# Fitting a nanobody to the edge of a GntR regulator

An exposed protein strand poses a mixed chemical problem: its backbone offers hydrogen bonds, while its side chains may be oily or charged. On this target, a GntR family transcriptional regulator from Vibrionaceae, glutamates and hydrophobic residues lie side by side, and a binder must compensate for the water it displaces from each polar group. Every structure and binding outcome described here was computed rather than measured.

Target sequence: MQDKITQIEETILPVHLFPKMNDTLVESSLQKLALSLGLEIDSYLTSYKAVSVSSEDAKILQCKRSTSAMNITNRGFLTSGEAFIVSDIIDINYQCTYHTKFNNESLQYRDQNDR

Starting nanobody: EVQLQASGGGLVQAGGSLRLSCAASGRTSSRNPWAWFRQAPGKEREFVTAIAASVGFTSYTDSVKGRFTISRDNAKNTVYLEMNSLKPEDTAVYYCATRLRRRGLVIISIDDMDYWGQGTQVTVSS

The two are predicted to dock like this:
């Protein structure tokens, strides 16, 4: 692939929940793997933080040090409350656009936004 | 280049405690995960515990859960393993390890370590 690398991602799996982890399993979807092992996924907690790229990460990303980036941390939780996956991402090309439909019924009880 | 020195092993009676240290020389990142592994005589090296301090994550193999605690002192470039309620089956050479930051998607597993310490012997007698 000739696409430019724009992120560094590290994902950490608890060994006791993934006892037969190997290279083949690593190449598949981790959510799909967790479900196939019978793990009951409850929720994800995602944090977004604006950061400057460190000199170490700048070498990996082939960008200027202190380039603006988004640090995205994602933790997946089981219904037991235990974290089953933690991802830590540094992304120099992150953007997110949301399309949210207007709900006129809700607006009847709050100020209308007409921008 | 990173070099790791594990220390703090020794002989202890069952029920006792030890604290292992793994000091790194060379440059490490606050985002590098660290792990402890152990190898008993005649057995394959096995995962014991890992820490990714930048995301507040720790993981322990079931046999040590509740008895062992991993921690990191980023300022001293050192990772610790506090071992309590030691059992004869904990007898092993304990190795610390860390992995490098890489581009793209990288899955952290027990086989994904780039640097290893030489190990420290822990012996737990009955």
């Amino acid at each position: 692939m000739q696409d430019k690398i724009t992120q560094i991602e590290e994902t950490i799996l608890p060994v006791h929940l993934f006892p037969k982890m190997n290279d083949t399993l690593v190449e598949s979807s981790l959510q799909k793997l967790a479900l196939s092992l019978g793990l009951e996924i409850d929720s994800y907690l995602t944090s977004y933080k604006a950061v400057s790229v460190s000199s170490e990460d700048a070498k990996i990303l082939q960008c200027k040090r202190s380039t603006s980036a988004m640090n995205i941390t994602n933790r997946g939780f089981l219904t037991s409350g235990e974290a089953f996956i933690v991802s830590d991402i540094i992304d120099i090309n992150y953007q997110c656009t949301y399309h949210t439909k207007f709900n006129n019924e809700s607006l009847q009880y709050r100020d209308q936004n007409d921008r | 280049e990173v070099q790791l020195q594990a220390s703090g092993g020794g002989l202890v009676q069952a029920g006792g405690s030890l604290r292992l240290s793994c000091a790194a020389s060379g440059r490490t990142s606050s985002r590098n995960p660290w792990a402890w592994f152990r190898q008993a005589p005649g057995k394959e090296r096995e995962f014991v515990t890992a820490i990714a301090a930048s995301v507040g994550f720790t993981s322990y193999t079931d046999s040590v859960k509740g008895r062992f605690t991993i921690s990191r002192d980023n300022a001293k470039n050192t990772v610790y393993l506090e071992m309590n309620s030691l059992k004869p089956e904990d007898t092993a050479v304990y190795y610390c390890a860390t992995r490098l930051r890489r581009r793209g998607l990288v899955i952290i597993s027990i086989d994904d370590m780039d640097y290893w310490g030489q190990g420290t012997q822990v012996t737990v007698s009955s």

Numbering runs sequentially along each chain, with no antibody scheme. In the starting model, the nanobody's CDR3 loop paired with the target backbone at E9 and T11, CDR2 covered a patch around target V86, and binder arginines met several acidic residues. Each mutant was built on the best design so far, called the reference, and compared with it.

## 1. R103->S, L105->I and I107->H

With R103->S, L105->I and I107->H in CDR3, the modelled interface improved. Binder R103 had rested on target I5 and I60, whereas serine hydrogen-bonded to the backbone of target E9. Binder L105 had only grazed target T11, but isoleucine packed against T11, L13 and L30. Histidine at 107 traded target V26 for V15, M21 and a hydrogen bond to the F18 backbone.

Any of these could have helped. All three were kept in the new reference.

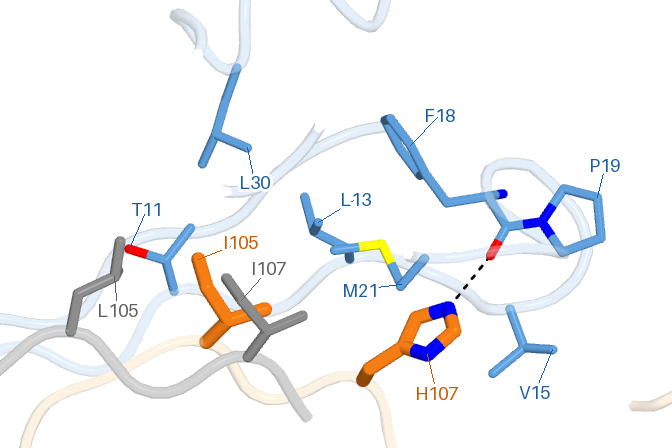
I107->H and L105->I near target T11, L13, V15, F18, M21 and L30, with the old binder laid onto the new pose, old side chains in gray, new ones in orange and target residues in blue. In every panel, a dashed line is a polar contact in that particular model; the description keeps to bonds found in a majority of the models.

## 2. V55->F and S103->R

Combining V55->F in CDR2 with S103->R in CDR3 lowered predicted affinity. Binder V55 had fitted against target T73, V86 and D88; the larger phenylalanine lay on T73 and R75 instead. Arginine at 103 reached target I5 and I8 but gave up the hydrogen bond to E9. Either change could have been responsible, and neither was kept.

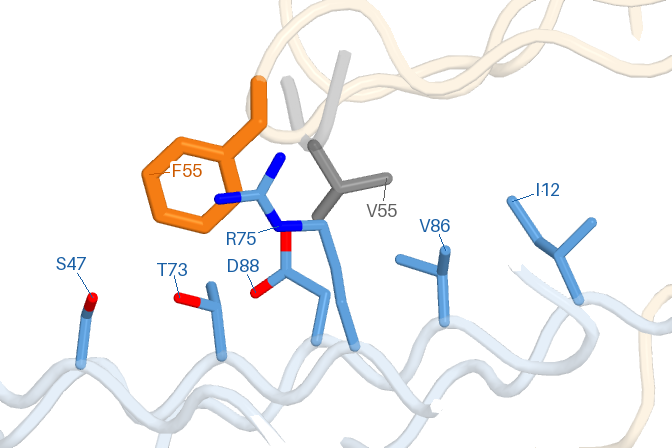
V55->F beside target T73, R75, V86 and D88.

## 3. I108->L

The CDR3 substitution I108->L gave a better predicted binder. Isoleucine had barely reached target V15, while leucine packed on target I12. Moving the branch one carbon outward probably suited this hydrophobic spot, although CDR2 contacts also shifted, with binder A52 joining in on I12. This mutant became the reference.

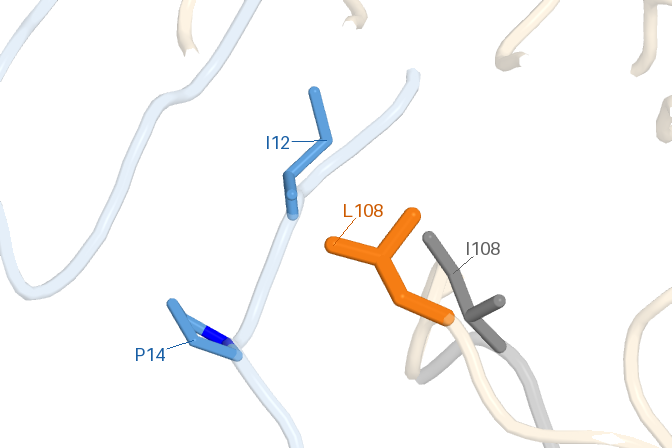
I108->L beside target I12 and P14.

## 4. S54->D, F57->E and L100->V

The modelled interface deteriorated with S54->D and F57->E in CDR2 plus L100->V in CDR3. Aspartate exchanged serine's side-chain hydrogen bonds to target N71 and D88 for a salt bridge with K49. Glutamate paired with target R75 but abandoned I12 and P14, which the phenyl ring had covered. Binder position 100 stayed marginal.

The new salt bridges may have been poor payment for uncovering hydrophobic surface. The reference stood.

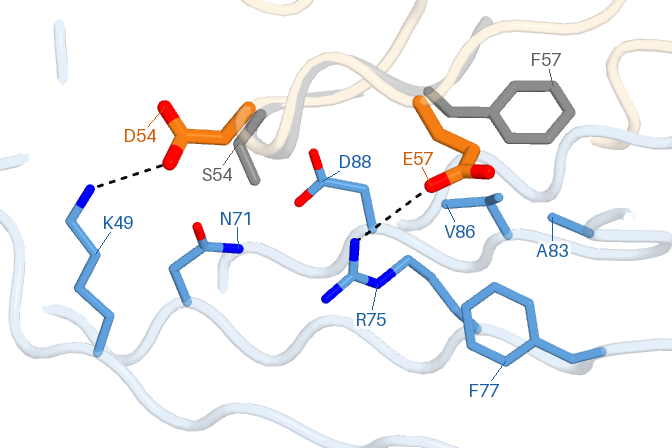
F57->E and S54->D among target K49, N71, R75, A83, V86 and D88.

## 5. R102->L

On its own, R102->L in CDR3 was predicted to be strongly deleterious. The arginine had only brushed target I8, E9 and E10, and leucine gained packing on I60. Some CDR2 contacts were rearranged, but the contacts do not explain so large a drop. Positive charge near the target's glutamates may matter even without a steady salt bridge. Arginine stayed.

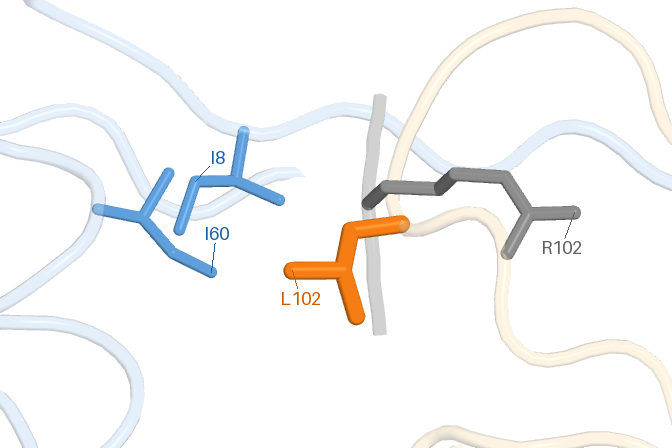
R102->L beside target I8 and I60.

## 6. P33->T, V55->G and F57->L

A mutant carrying P33->T in CDR1 with V55->G and F57->L in CDR2 was predicted to bind far worse. Threonine, like proline, hardly met target E10. Glycine lost valine's packing on target T73 and R75, and leucine kept only V86 from the ring's former patch. Less hydrophobic coverage is a likely cause, though removing proline and adding glycine could also have loosened the loops. All three were discarded.

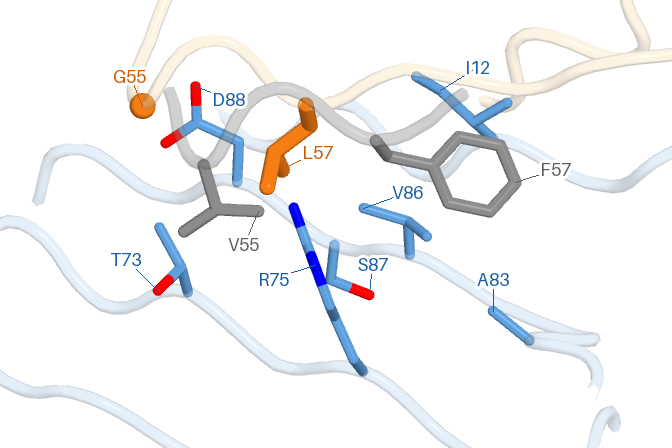
F57->L and V55->G near target I12, T73, R75, A83 and V86.

## 7. T28->I and H107->R

Predicted affinity was higher with T28->I in CDR1 and H107->R in CDR3. Binder position 28 remained at the fringe of target E56. Histidine had packed on target M21 and made a backbone hydrogen bond with V15. Arginine stretched along L13, V15, F18 and M21 and hydrogen-bonded to the backbone of F18 and P19.

A long carbon stem ending in hydrogen-bond donors suits such a pocket, making R107 the likelier contributor, though it was never tested alone. Both substitutions entered the reference.

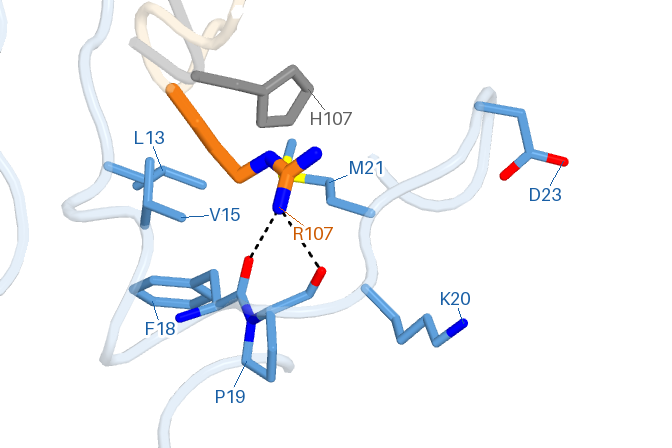
H107->R among target L13, V15, F18, P19 and M21.

## 8. F57->Y

In CDR2, F57->Y was predicted to be neutral. Tyrosine covered target I12, P14 and V86 just as phenylalanine had, suggesting that the ring did the work and the hydroxyl added little. The reference kept F57.

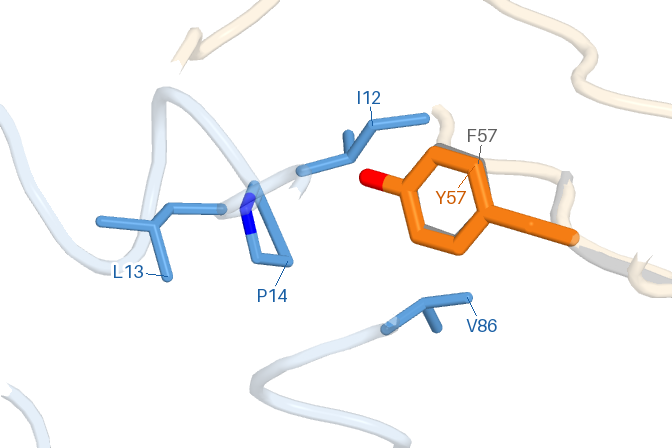
F57->Y beside target I12, P14 and V86.

## 9. S103->V and G104->A

Together, S103->V and G104->A in CDR3 made a much poorer predicted binder. Valine packed on target I8 but had no hydroxyl for the E9 backbone. Alanine preserved glycine's backbone pairing with target E9 and T11. The missing hydroxyl may explain the decline, as might strain where glycine had allowed an unusual backbone shape. Neither was retained.

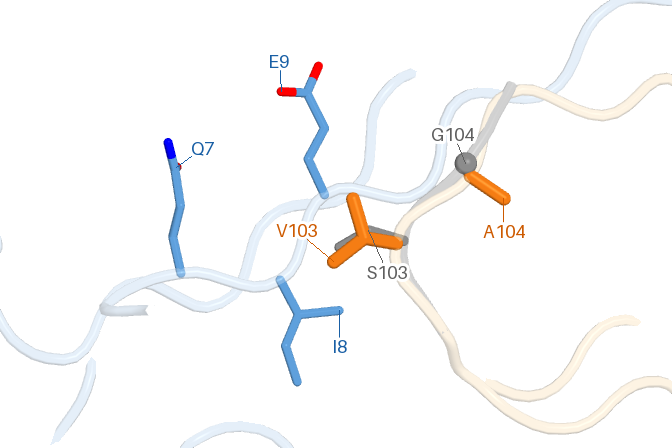
G104->A and S103->V beside target Q7, I8 and E9.

## 10. R27->K and F57->I

With R27->K in CDR1 and F57->I in CDR2, the nanobody was predicted to bind worse. Lysine, like arginine, left a positive charge near target K59. Isoleucine held target V86 but lost I12 and P14, suggesting that a branched chain could not span the patch as a flat ring did. The reference was unchanged.

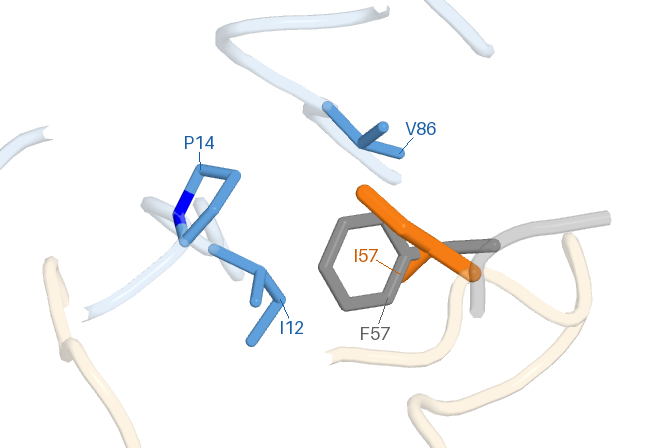
F57->I beside target I12, P14 and V86.

## 11. R99->G, S103->R and G104->S

The CDR3 trio R99->G, S103->R and G104->S sent predicted affinity sharply lower. Binder R99 had formed a salt bridge with target E10, S103 had bonded to the E9 backbone, and G104 had paired with E9 and T11. The mutant could not be placed reliably on the target, so its contacts are unknown. Disturbing these neighbouring anchors at once was probably too much, and it was dropped.

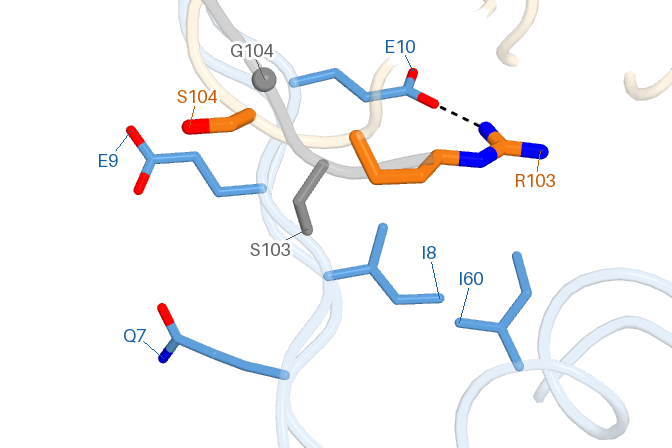
S103->R and G104->S with target I8, E9, E10 and I60.

## 12. A52->R and S103->T

Pairing A52->R in CDR2 with S103->T in CDR3 was predicted to be deleterious. Alanine had scarcely touched target I12; arginine packed there and formed a salt bridge with target E10. Threonine preserved the hydrogen bond to target E9. However, binder R101 lost its own bridge to E10, so the new arginine may merely have displaced an existing partner. The reference stayed.

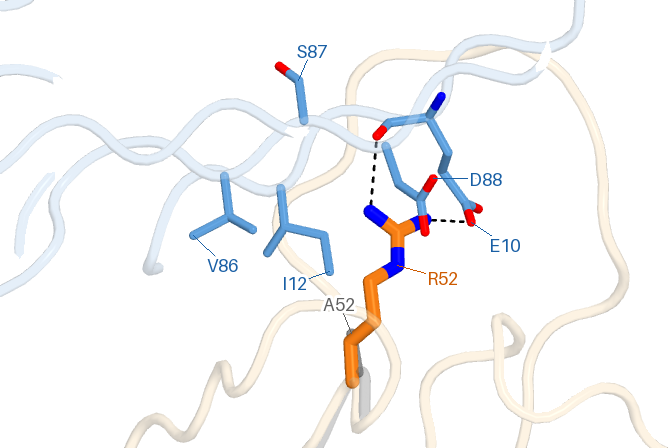
A52->R among target E10, I12 and D88.

## 13. N32->R and S103->Y

The modelled interface deteriorated badly with N32->R in CDR1 and S103->Y in CDR3. Asparagine had been at the margin of target E56. Arginine bridged to target E10, as did binder R102, while R101 lost that bridge. Tyrosine forfeited serine's hydrogen bond and only skimmed the strand, its hydroxyl presumably too far out. Both were rejected.

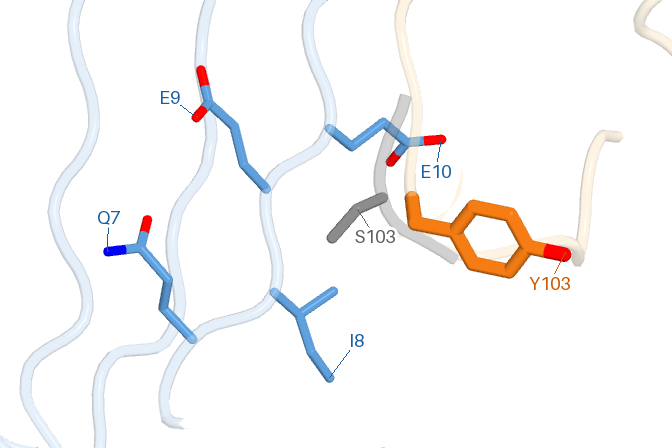
S103->Y beside target I8, E9 and E10.

## 14. N32->R, V55->K and R107->N

Substitutions across the CDRs, N32->R, V55->K and R107->N, yielded a far poorer predicted binder. R32 again took up target E10 as binder R101 let go. Lysine left valine's patch on target T73, V86 and D88 for R75, a like charge. The shorter asparagine kept target V15, M21 and the F18 hydrogen bond, but lost L13 and P19. Blame could not be divided, and none was carried forward.

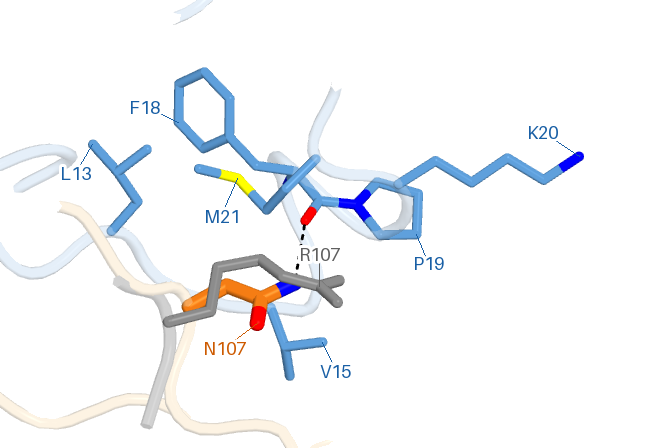
R107->N among target L13, V15, F18, P19 and M21.

## 15. R27->Y, F57->M and R101->F

Predicted affinity fell steeply with R27->Y, F57->M and R101->F, one in each CDR. Tyrosine removed the like charge near target K59 and hydrogen-bonded to E56. Methionine kept target I12 and V86 and reached further residues, but lost P14. Phenylalanine at 101 packed on target I8, E10 and I60 but could not replace arginine's salt bridges to E10 and D57. That loss plausibly mattered, even though binder R31 moved to those acids, leaving D88. The reference held.

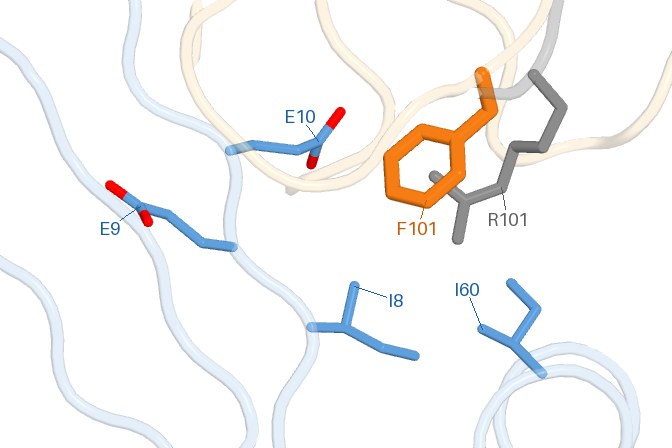
R101->F near target I8, E9, E10 and I60, with the old binder laid onto the new pose.

## What this target wants

The best design was mutant 7, carrying T28->I, R103->S, L105->I, I107->R and I108->L. It was predicted to bind far better than the start, although its modelled interface was only moderately confident.

Final nanobody: EVQLQASGGGLVQAGGSLRLSCAASGRISSRNPWAWFRQAPGKEREFVTAIAASVGFTSYTDSVKGRFTISRDNAKNTVYLEMNSLKPEDTAVYYCATRLRRSGIVRLSIDDMDYWGQGTQVTVSS

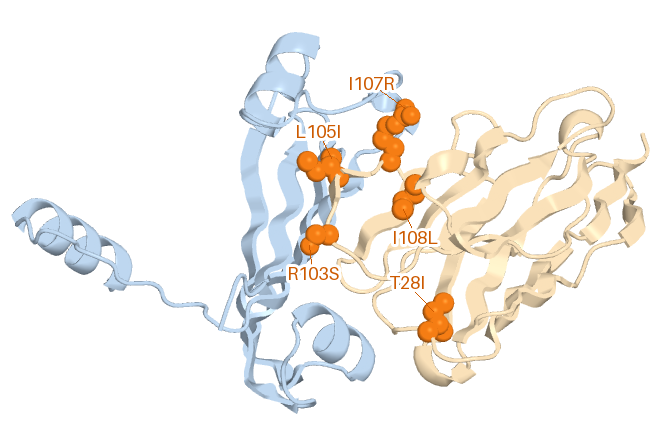
The final complex, with the target in pale blue, the binder in pale orange and side chains that differ from the start as orange spheres.

The predictions favor a CDR3 that follows the target strand, with binder G104 and V106 pairing with its backbone and a small hydroxyl at 103 bonding to E9. They favor aliphatic side chains at binder 105 and 108 for target L13, L30 and I12, and a long hydrogen-bond donor at 107 for the F18 loop. In CDR2, they favor a compact valine at 55 and an aromatic ring at 57 spanning target I12, P14 and V86. Binder R31, R99 and R101 answer target D88, E10 and D57, with R102 nearby.

The predictions argue against removing those CDR3 arginines, crowding target E10 with extra ones, putting bulk at binder 103 or giving up the ring at 57. Most of these preferences were inferred from combined substitutions; the isolated evidence favored L108 and R102, and accepted either phenylalanine or tyrosine at 57.